# An Antibody Fv on a 2Fe-2S Iron-Sulfur Protein

The surface this binder covers is a patchwork: strand edges with greasy and polar residues side by side, a glycine flanked by acidic neighbours, and a loop rich in proline. It belongs to the 2Fe-2S iron-sulfur cluster-binding protein from Algiphilus sp., one of a family best known for carrying electrons. Every structure and every outcome below is computed; nothing here has been measured in an assay.

Target: MGKVIFIEADGNSRCLEAAEGQNLMQCAVDHLLPGIAGDCGGCCSCATCHAYVDPGWLAAAGVAGEEEQLMIEGAIEPQPNSRLLCQITMSKALDGVVIHLPEPAL

Starting binder, heavy then light chain: VH: QVQLQQSGDDLVKPGASVKLSCKASGYTFTYYSMDWIKQRPGQGLEWIGRIEILIRRIYYNEIFKGKATLTVDISSSTAYIQLSSLSSEDSAVYFCARGLSPTMGLDYWGQGTSVTVSS VL: DIQMTQSPASLSASVGETVTITCRTSGDNDFFLAWYQQKQGKSPQLLVYNADKLEDGVPSRFSGSGSVTQYTLKISSLQPEDFGNYYCQHTLGLILTFGGGTKVEIK

Structure prediction before any mutation:
């Protein structure tokens, strides 16, 4: 189990646990966090699990692949630290990771 | 060598506004938050607010909403606080400080800017 | 909102003594707590983050501990440069509150 700290757009925070091997989109959806929908179930064909990795965790989260980067370009307000949470898997290196959630969609 | 260089001390009249600056160097400006902290003479530290620069979000202590406005200029690596409708209770030292992550605290602080509101 | 109650407000100690400063939180803090030192006329400096992690360059005579609602900064074998003010801070959430401070003076 590793800690994931989700910061909502309004500043509210949740500290949740994800099992090693669990993707962070599933963690967020399982806890009904706003701003993460996961419509494609993690197959990297949509941007509904878009979030921002805190700069202190960019190295541990790894670099977005080519397909992920293309999907991120379609997300609302992409930034240099944008990732799709379905592409980030909990590991010991990510224990304590901080994720900033986007504004919830309509 | 990380540096946060704050603007010089100000003497201002009640009812006026003042804008203080904090110029960052020696690190990637957008990767850190910038926080502002007030300290009245002989008093403790009071958190004013935080700007998360990379995601462009600003969080305020409720008691400073309407008093303080936080902005940044990314091209000059400079953070600003504007204080409005100044009164004697606003006379204080104002610090800027950076944080890499909410869990890691504020690891570098500016030297502080003293604002004195005179009658 | 998490409120921070710091005790004692002041203490006097001799060089070589061990002192303990306590920060109590109004709710479960989940280790999101930092400690700062501020010497007279200077900016605060980070000592401890995440409740018990020592910032680089801080002497090992400083240590943080605690959990849930009670957190402690311990200074073992006080040195002349350790006299000053100490603040705890809640570091996650909507309001990043500082404790009221503890003044450590030479006896």
């Amino acid at each position: 189990m590793g800690k994931v700290i989700f910061i909502e757009a309004d500043g509210n925070s949740r500290c949740l646990e994800a099992a090693e091997g669990q993707n962070l989109m599933q963690c967020a959806v399982d806890h009904l966090l706003p701003g993460i929908a996961g419509d494609c179930g993690g197959c990297c064909s949509c941007a509904t699990c878009h979030a921002y990795v805190d700069p202190g965790w960019l190295a541990a989260a790894g670099v977005a692949g080519e397909e992920e980067q293309l999907m991120i370009e379609g997300a609302i307000e992409p930034q240099p630290n944008s990732r799709l949470l379905c592409q980030i898997t909990m590991s010991k290196a990510l224990d304590g990771v901080v994720i900033h959630l986007p504004e919830p969609a309509l | 060598q990380v540096q946060l260089q704050q603007s010089g001390d100000d003497l201002v009249k009640p009812g006026a506004s003042v804008k203080l600056s904090c110029k960052a160097s020696g690190y990637t400006f957008t990767y850190y938050s910038m926080d502002w902290i007030k300290q009245r003479p002989g008093q403790g530290l009071e958190w004013i607010g935080r700007i998360e620069i990379l995601i462009r979000r600003i969080y305020y202590n409720e008691i400073f909403k309407g008093k303080a406005t936080l902005t940044v200029d990314i091209s000059s690596s400079t953070a600003y606080i504007q204080l409005s409708s100044l009164s004697s209770e606003d006379s204080a030292v104002y610090f800027c400080a950076r944080g890499l992550s909410p869990t890691m605290g504020l690891d570098y602080w500016g030297q502080g800017t003293s604002v004195t509101v005179s009658s | 909102d998490i409120q921070m109650t710091q005790s004692p407000a002041s203490l006097s100690a001799s060089v070589g003594e061990t002192v303990t400063i306590t920060c109590r939180t109004s709710g479960d803090n989940d280790f999101f707590l930092a400690w700062y030192q501020q010497k007279q006329g200077k900016s605060p400096q980070l000592l401890v983050y995440n409740a018990d992690k020592l910032e680089d360059g801080v002497p090992s005579r400083f240590s943080g501990s605690g959990s849930v609602t009670q957190y402690t900064l311990k200074i073992s074998s006080l040195q002349p440069e350790d006299f000053g003010n100490y603040y705890c801070q809640h570091t996650l959430g909507l309001i990043l509150t500082f404790g009221g401070g503890t003044k450590v003076e030479i006896k």

H: marks the binder's heavy chain and L: its light chain; residues without a prefix belong to the target. Numbering is sequential along each chain, not an antibody scheme.

In the starting model, the heavy chain holds the loop side. H:Tyr31 and H:Leu100 rest on Pro55 and Gly56, H:Leu54 covers Pro80 and Asn81, and H:Ile55 sits against Tyr52 and His100. H:Arg57 lies on Ala9 and hydrogen-bonds to the backbone of Leu101, while H:Tyr59 covers Gly11. H:Glu52 sits near Asp54, an unfavourable pairing of like charges. The light chain takes the strand side, with L:Phe32 on Ile5, L:Leu92 on Ile5, Ile7 and Ser13, and L:Leu94 on Gly11.

## Step 1: L:L94A

Here is what L:L94A does to this binder, according to the model: it raises affinity over the starting design. L:Leu94, in the third light-chain loop, lays its side chain on Gly11. L:Ala94 instead forms a backbone-to-backbone hydrogen bond with Gly11. H:Tyr59 also gains contact with Asp10, while L:Leu92 loses Ile7. The smaller side chain probably lets the two backbones pair. The mutation is carried forward, and this design becomes the incumbent.

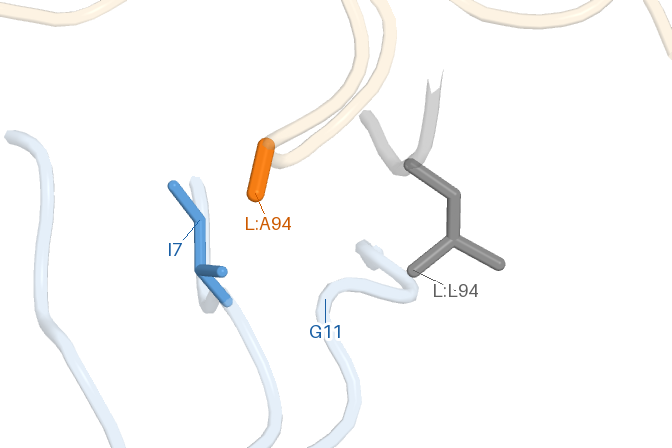
L:L94A in close-up, with the old side chain gray, the new one orange and the target's Ile7 and Gly11 blue. Only one of the repeated predictions is pictured each time, with dashes for its possible hydrogen bonds; some don't hold up in repeat predictions, and the text doesn't count them.

## Step 2: H:S101T

Given H:S101T, the model expects binding that is about the same as the incumbent's. H:Ser101, in the third heavy-chain loop, hydrogen-bonds to Asp54, and H:Thr101 does likewise. Both residues carry a hydroxyl, which likely explains the tie; the extra methyl group adds no new contact here. The incumbent stays, with serine at this position.

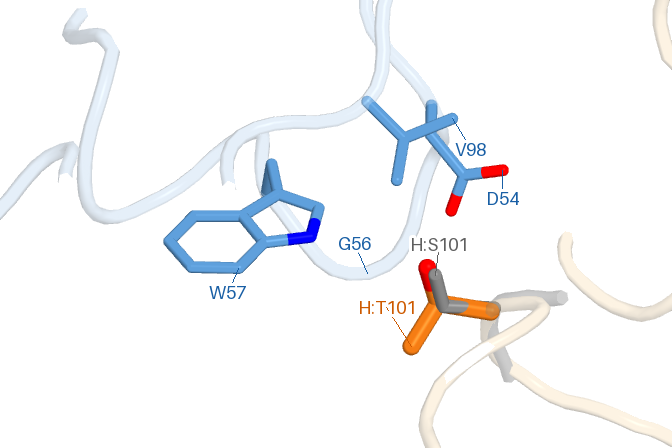
H:S101T in close-up, with the target's Asp54, Gly56, Trp57 and Val98.

## Step 3: H:G99Q/H:S101T/L:E55A/L:L92K

Put simply, H:G99Q/H:S101T/L:E55A/L:L92K is predicted to make this binder stick to the target more tightly than the incumbent. Few of the direct contacts change. Neither H:Gln99 nor L:Ala55 touches the target steadily, and nor did the residues they replace. L:Lys92 only grazes Gly11 and Ser13, as L:Leu92 did. H:Thr101 keeps its bond to Asp54 and now also rests on Gly56, and L:Asp30 gains a hydrogen bond to Ser13.

The target is rich in acidic residues, so losing a negative charge at L:55 and gaining a positive one at L:92 may help, but the gain belongs to the group and cannot be assigned to one member. All four mutations are carried forward in the new incumbent.

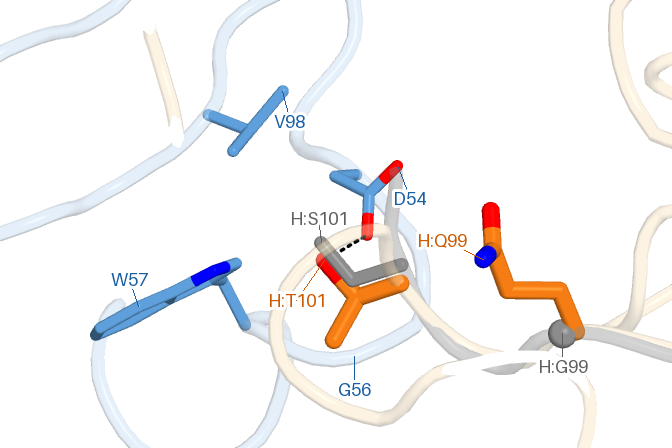
H:S101T and H:G99Q in close-up, with the target's Asp54, Gly56, Trp57 and Val98.

## Step 4: H:Y31L/H:Y59H/H:L100I/H:T101I

What H:Y31L/H:Y59H/H:L100I/H:T101I does, basically, is reduce predicted binding by a large margin. H:Leu31 still covers Pro55, as the tyrosine did. H:His59 merely grazes Ala9, Asp10 and Gly11, where H:Tyr59 rests firmly on the last two. H:Ile100 keeps Gly56 but lets go of Pro55. H:Ile101 touches Gly56 and Trp57 but gives up the hydrogen bond to Asp54.

Elsewhere, L:Asp30 loses its bond to Ser13, though H:Glu52 no longer crowds Asp54. Swapping a hydroxyl for a purely greasy side chain beside an aspartate is a likely part of the cost, but the four changes are not separated. The incumbent stays.

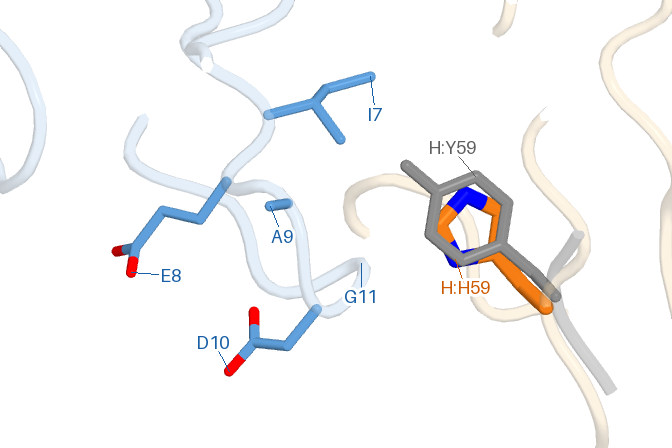
H:Y59H in close-up, with the target's Ile7, Glu8, Ala9, Asp10 and Gly11.

## Step 5: H:L100F/H:T101G/L:F31Y/L:G93K

The H:L100F/H:T101G/L:F31Y/L:G93K variant is, by prediction, a far weaker binder than the incumbent. In the incumbent, H:Leu100 covers Pro55 and Gly56, H:Thr101 bonds to Asp54 and rests on Gly56, L:Phe31 lies on Ile5 and Val98, and the backbone of L:Gly93 hydrogen-bonds to Ser13.

For the variant, the model offers no arrangement worth trusting, so the new contacts cannot be read and no single change can be blamed. All four positions touch the target beforehand, which leaves every one of them a suspect. The incumbent stays.

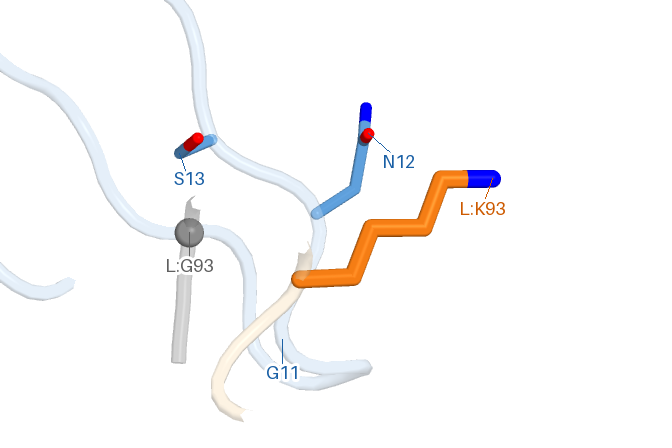
L:G93K in close-up, with the target's Gly11, Asn12 and Ser13.

## Step 6: L:I95R

Here is what L:I95R is predicted to do to this binder: it raises affinity above the incumbent's. L:Ile95, near the end of the third light-chain loop, has no steady contact with the target. L:Arg95 reaches the backbone of Asp10 and hydrogen-bonds to it with its side chain. A long, positively charged side chain plausibly suits this acidic spot better than an idle greasy one. The mutation is carried forward, and this design is the new incumbent.

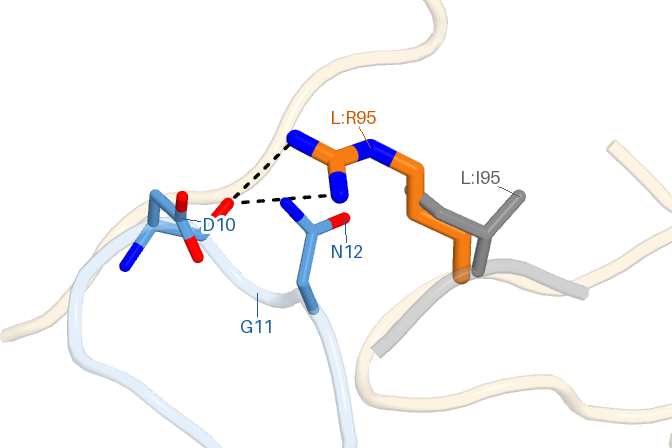
L:I95R in close-up, with the target's Asp10, Gly11 and Asn12.

## Step 7: H:I55L

Given H:I55L, the model would expect binding that is diminished relative to the incumbent. The contacts at the site itself do not show why: H:Ile55 and H:Leu55 both rest on Tyr52 and His100.

The differences lie further off. H:Leu100 loses Pro55 and H:Thr101 loses Gly56, while H:Tyr31 gains Pro55, H:Pro102 gains Val98 and L:Phe32 gains Ile5. The two side chains are equal in size but differently branched, so a subtle matter of fit is possible, no more. The incumbent stays.

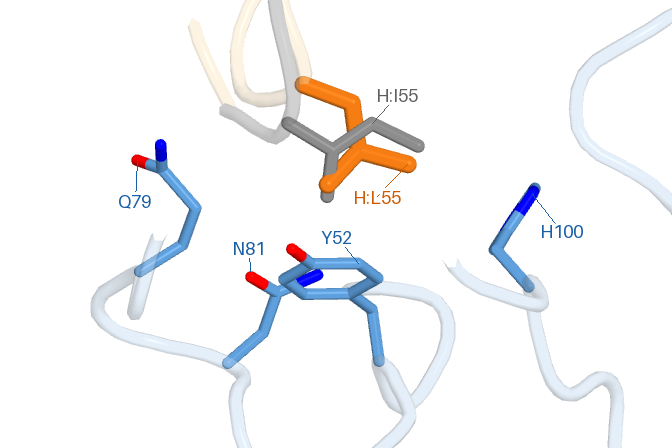
H:I55L in close-up, with the target's Tyr52, Gln79, Asn81 and His100.

## Step 8: L:N29V

Put simply, L:N29V is modelled to make this binder stick to the target less tightly than the incumbent. Neither L:Asn29 nor L:Val29, in the first light-chain loop, has steady contact with the target, so any effect must be indirect.

Next door, L:Asp30 loses its packing on Ile5 and its hydrogen bond to Ser13, which may be the cost of putting a greasy residue in a polar one's place. H:Leu100 also leaves Pro55, although H:Tyr31 and H:Leu54 both gain it and H:Pro102 gains Val98. The incumbent stays.

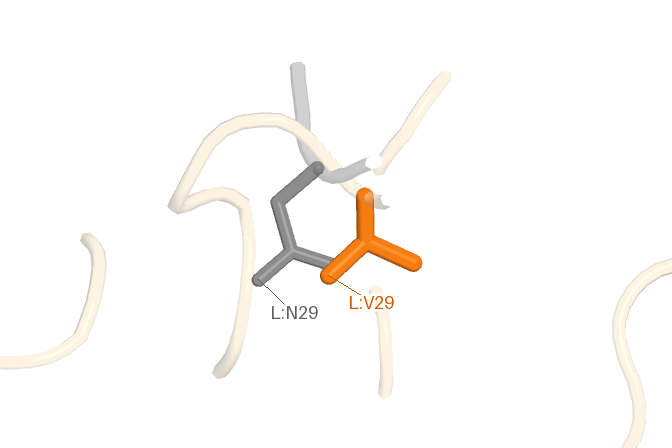
L:N29V in close-up, where no target residue is close enough to be drawn.

## Step 9: H:Y31F/H:R57M/H:Y59F/L:A94V

What H:Y31F/H:R57M/H:Y59F/L:A94V does, basically, is cut predicted binding far below the incumbent's. H:Phe31 settles on Pro55, where H:Tyr31 only skims Pro55, Leu58 and Pro80. H:Phe59 keeps the tyrosine's contacts with Asp10 and Gly11.

H:Met57 sits on Pro102 and loses both the packing on Ala9 and the hydrogen bond to the backbone of Leu101 that H:Arg57 makes. L:Val94 touches Ile7 and Gly11 but gives up the backbone pairing with Gly11. Methionine cannot replace arginine's charge or hydrogen bonding, a probable part of the loss, though the bulkier L:94 side chain could share the blame. The incumbent stays.

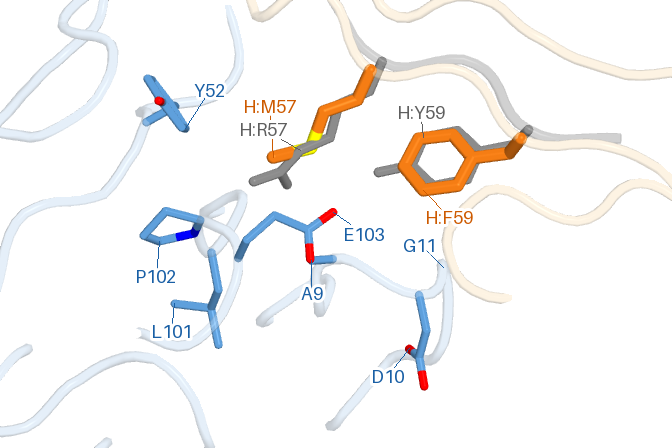
H:R57M and H:Y59F in close-up, with the target's Ala9, Asp10, Gly11, Tyr52, Leu101, Pro102 and Glu103.

## Step 10: L:F31G

The L:F31G variant is, in the model's estimate, a weaker binder than the incumbent. L:Phe31, in the first light-chain loop, lies against Ile5 and Val98; L:Gly31 has no side chain to offer and touches nothing steadily. Losing a large aromatic surface from two greasy target residues is the likely reason. New contacts from H:Tyr31 and H:Leu54 to Pro55, and from H:Pro102 to Val98, do not make up for it. The incumbent stays.

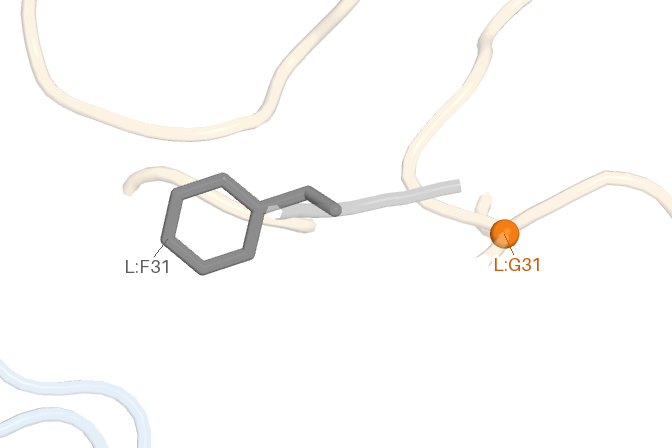
L:F31G in close-up, where no target residue is close enough to be drawn.

## Step 11: H:L54V

Here is what H:L54V does to this binder, as predicted: it keeps affinity about where the incumbent has it. H:Leu54, in the second heavy-chain loop, covers Pro80 and Asn81. H:Val54 covers both and reaches Pro55 as well. Both side chains are greasy and of moderate size, which probably accounts for the tie. The incumbent stays, with leucine in place.

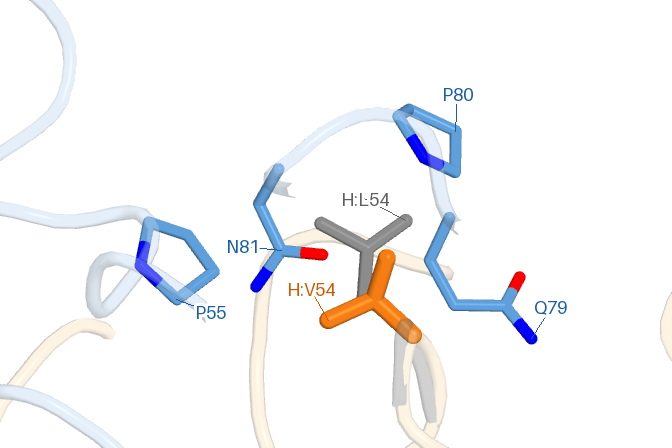
H:L54V in close-up, with the target's Pro55, Gln79, Pro80 and Asn81.

## Step 12: H:Y31M/H:L54H/H:R56T/L:D30Y

Given H:Y31M/H:L54H/H:R56T/L:D30Y, the model would expect binding that is greatly diminished against the incumbent. H:Met31 rests on Pro55. H:His54 touches Pro55 and His100 and hydrogen-bonds to Asn81, but leaves Pro80. H:Thr56 loses the faint contact H:Arg56 has with Gln79.

L:Tyr30 packs against Lys3, Ile5 and Cys15 but drops the hydrogen bonds L:Asp30 makes to Lys3 and Ser13, and L:Phe31 loses Ile5 and Val98. Replacing a negative charge near a lysine may hurt, but the group hides each member's share. The incumbent stays.

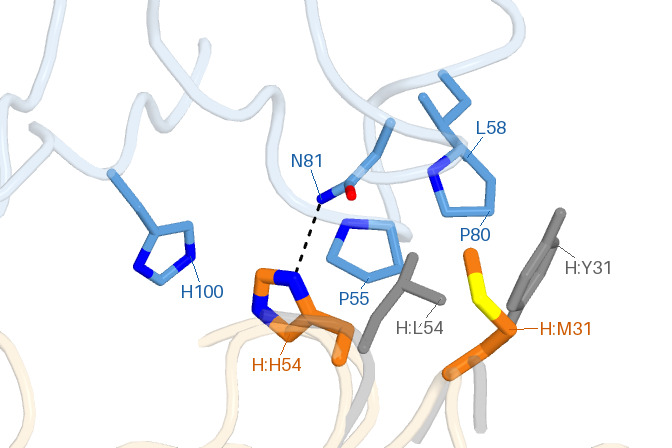
H:L54H and H:Y31M in close-up, with the target's Pro55, Leu58, Pro80, Asn81 and His100.

## Step 13: H:L54N

Put simply, H:L54N is predicted to make this binder stick to the target far less tightly than the incumbent. H:Asn54 gains a hydrogen bond to Asn81, but the packing of H:Leu54 on Pro80 and Asn81 disappears. A polar side chain seems a poor trade for a greasy one against this proline. The incumbent stays.

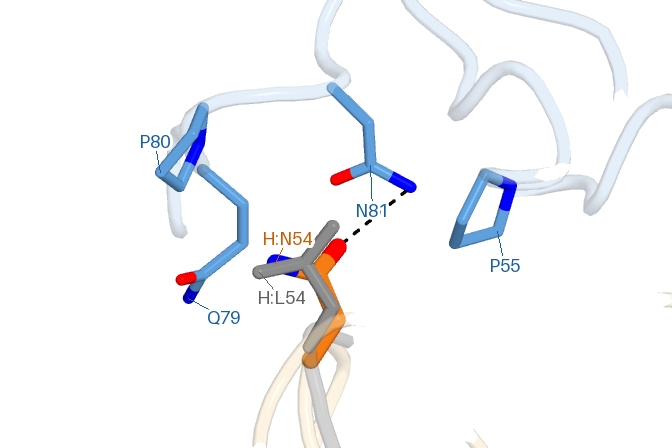
H:L54N in close-up, with the target's Pro55, Gln79, Pro80 and Asn81.

## Step 14: L:D30W

What L:D30W does, basically, is reduce predicted binding relative to the incumbent. L:Asp30 rests on Ile5, hydrogen-bonds to Lys3 through its backbone and also bonds to Ser13. L:Trp30 spreads over Ile5, Ser13, Arg14 and Cys15, yet both hydrogen bonds go. L:Phe31 also loses Ile5. Broader contact apparently does not repay the lost polar bonds and negative charge. The incumbent stays.

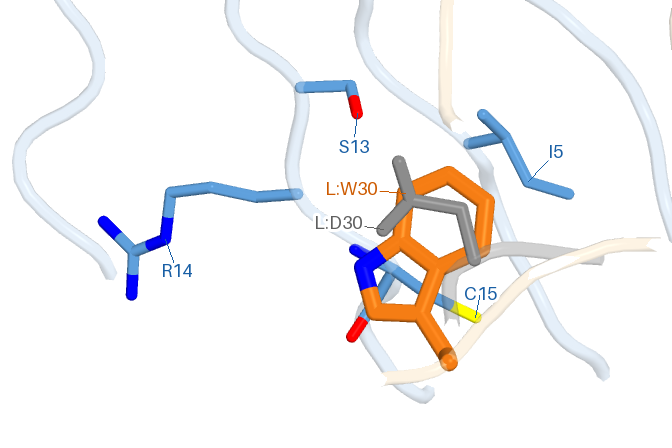
L:D30W in close-up, with the target's Ile5, Ser13, Arg14 and Cys15.

## Step 15: H:Y59F

The H:Y59F variant is, as modelled, about equal to the incumbent in binding. H:Tyr59 and H:Phe59 both cover Asp10 and Gly11, and H:Tyr31 gains contact with Pro55. The aromatic ring appears to matter here more than the hydroxyl. The incumbent stays, with tyrosine in place.

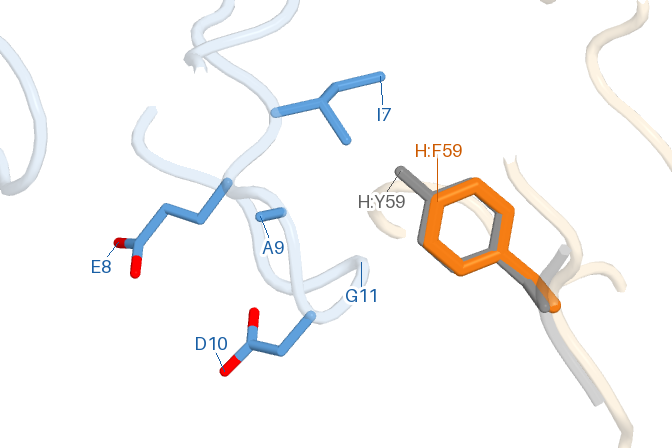
H:Y59F in close-up, with the target's Ile7, Glu8, Ala9, Asp10 and Gly11.

## The best design

The best design overall is the one set at step 6. It carries L:L94A, H:G99Q, H:S101T, L:E55A, L:L92K and L:I95R, and its predicted binding is far better than the starting binder's.

Final binder, heavy then light chain: VH: QVQLQQSGDDLVKPGASVKLSCKASGYTFTYYSMDWIKQRPGQGLEWIGRIEILIRRIYYNEIFKGKATLTVDISSSTAYIQLSSLSSEDSAVYFCARQLTPTMGLDYWGQGTSVTVSS VL: DIQMTQSPASLSASVGETVTITCRTSGDNDFFLAWYQQKQGKSPQLLVYNADKLADGVPSRFSGSGSVTQYTLKISSLQPEDFGNYYCQHTKGARLTFGGGTKVEIK

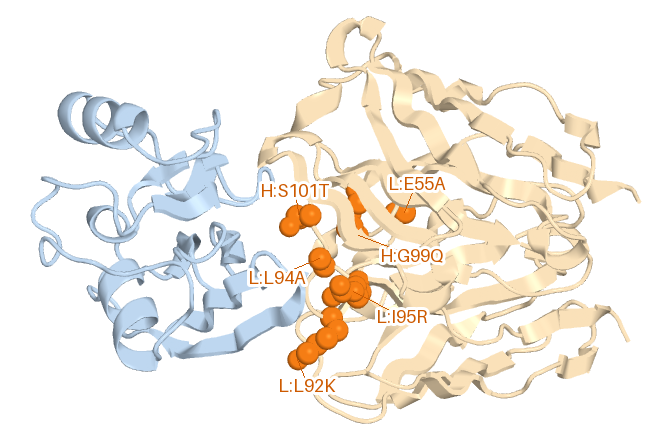
The whole final complex, with the target pale blue, the binder pale orange and the side chains that differ from the start shown as orange spheres.

## What this target wants from a binder

Around Gly11 and Asp10, the predictions favor a small residue at L:94, an arginine at L:95 and an aromatic ring at H:59, where tyrosine and phenylalanine do equally well. Valine at L:94 and histidine at H:59 appear only in groups that fail, so the case against them is suggestive.

Against Pro80 and Asn81, H:54 should be greasy: leucine and valine tie, while asparagine costs a great deal. Isoleucine is favored over leucine at H:55, for reasons the contacts do not reveal. Near Asp54, a hydroxyl at H:101 looks useful, with serine and threonine equivalent when tested alone.

On the strand side, the predictions favor phenylalanine at L:31 over Ile5 and Val98, aspartate at L:30 beside Lys3 and Ser13, and asparagine at L:29. Large aromatics at L:30 add contact but not predicted strength.

Arginine at H:57 and leucine at H:100 are best kept, though they were changed only in groups. The same doubt covers the help from L:E55A and L:L92K, which fits an acidic target but is not proven separately. Above all, the predictions warn against trading a well-placed greasy contact for a lone hydrogen bond, or an established hydrogen bond for mere bulk.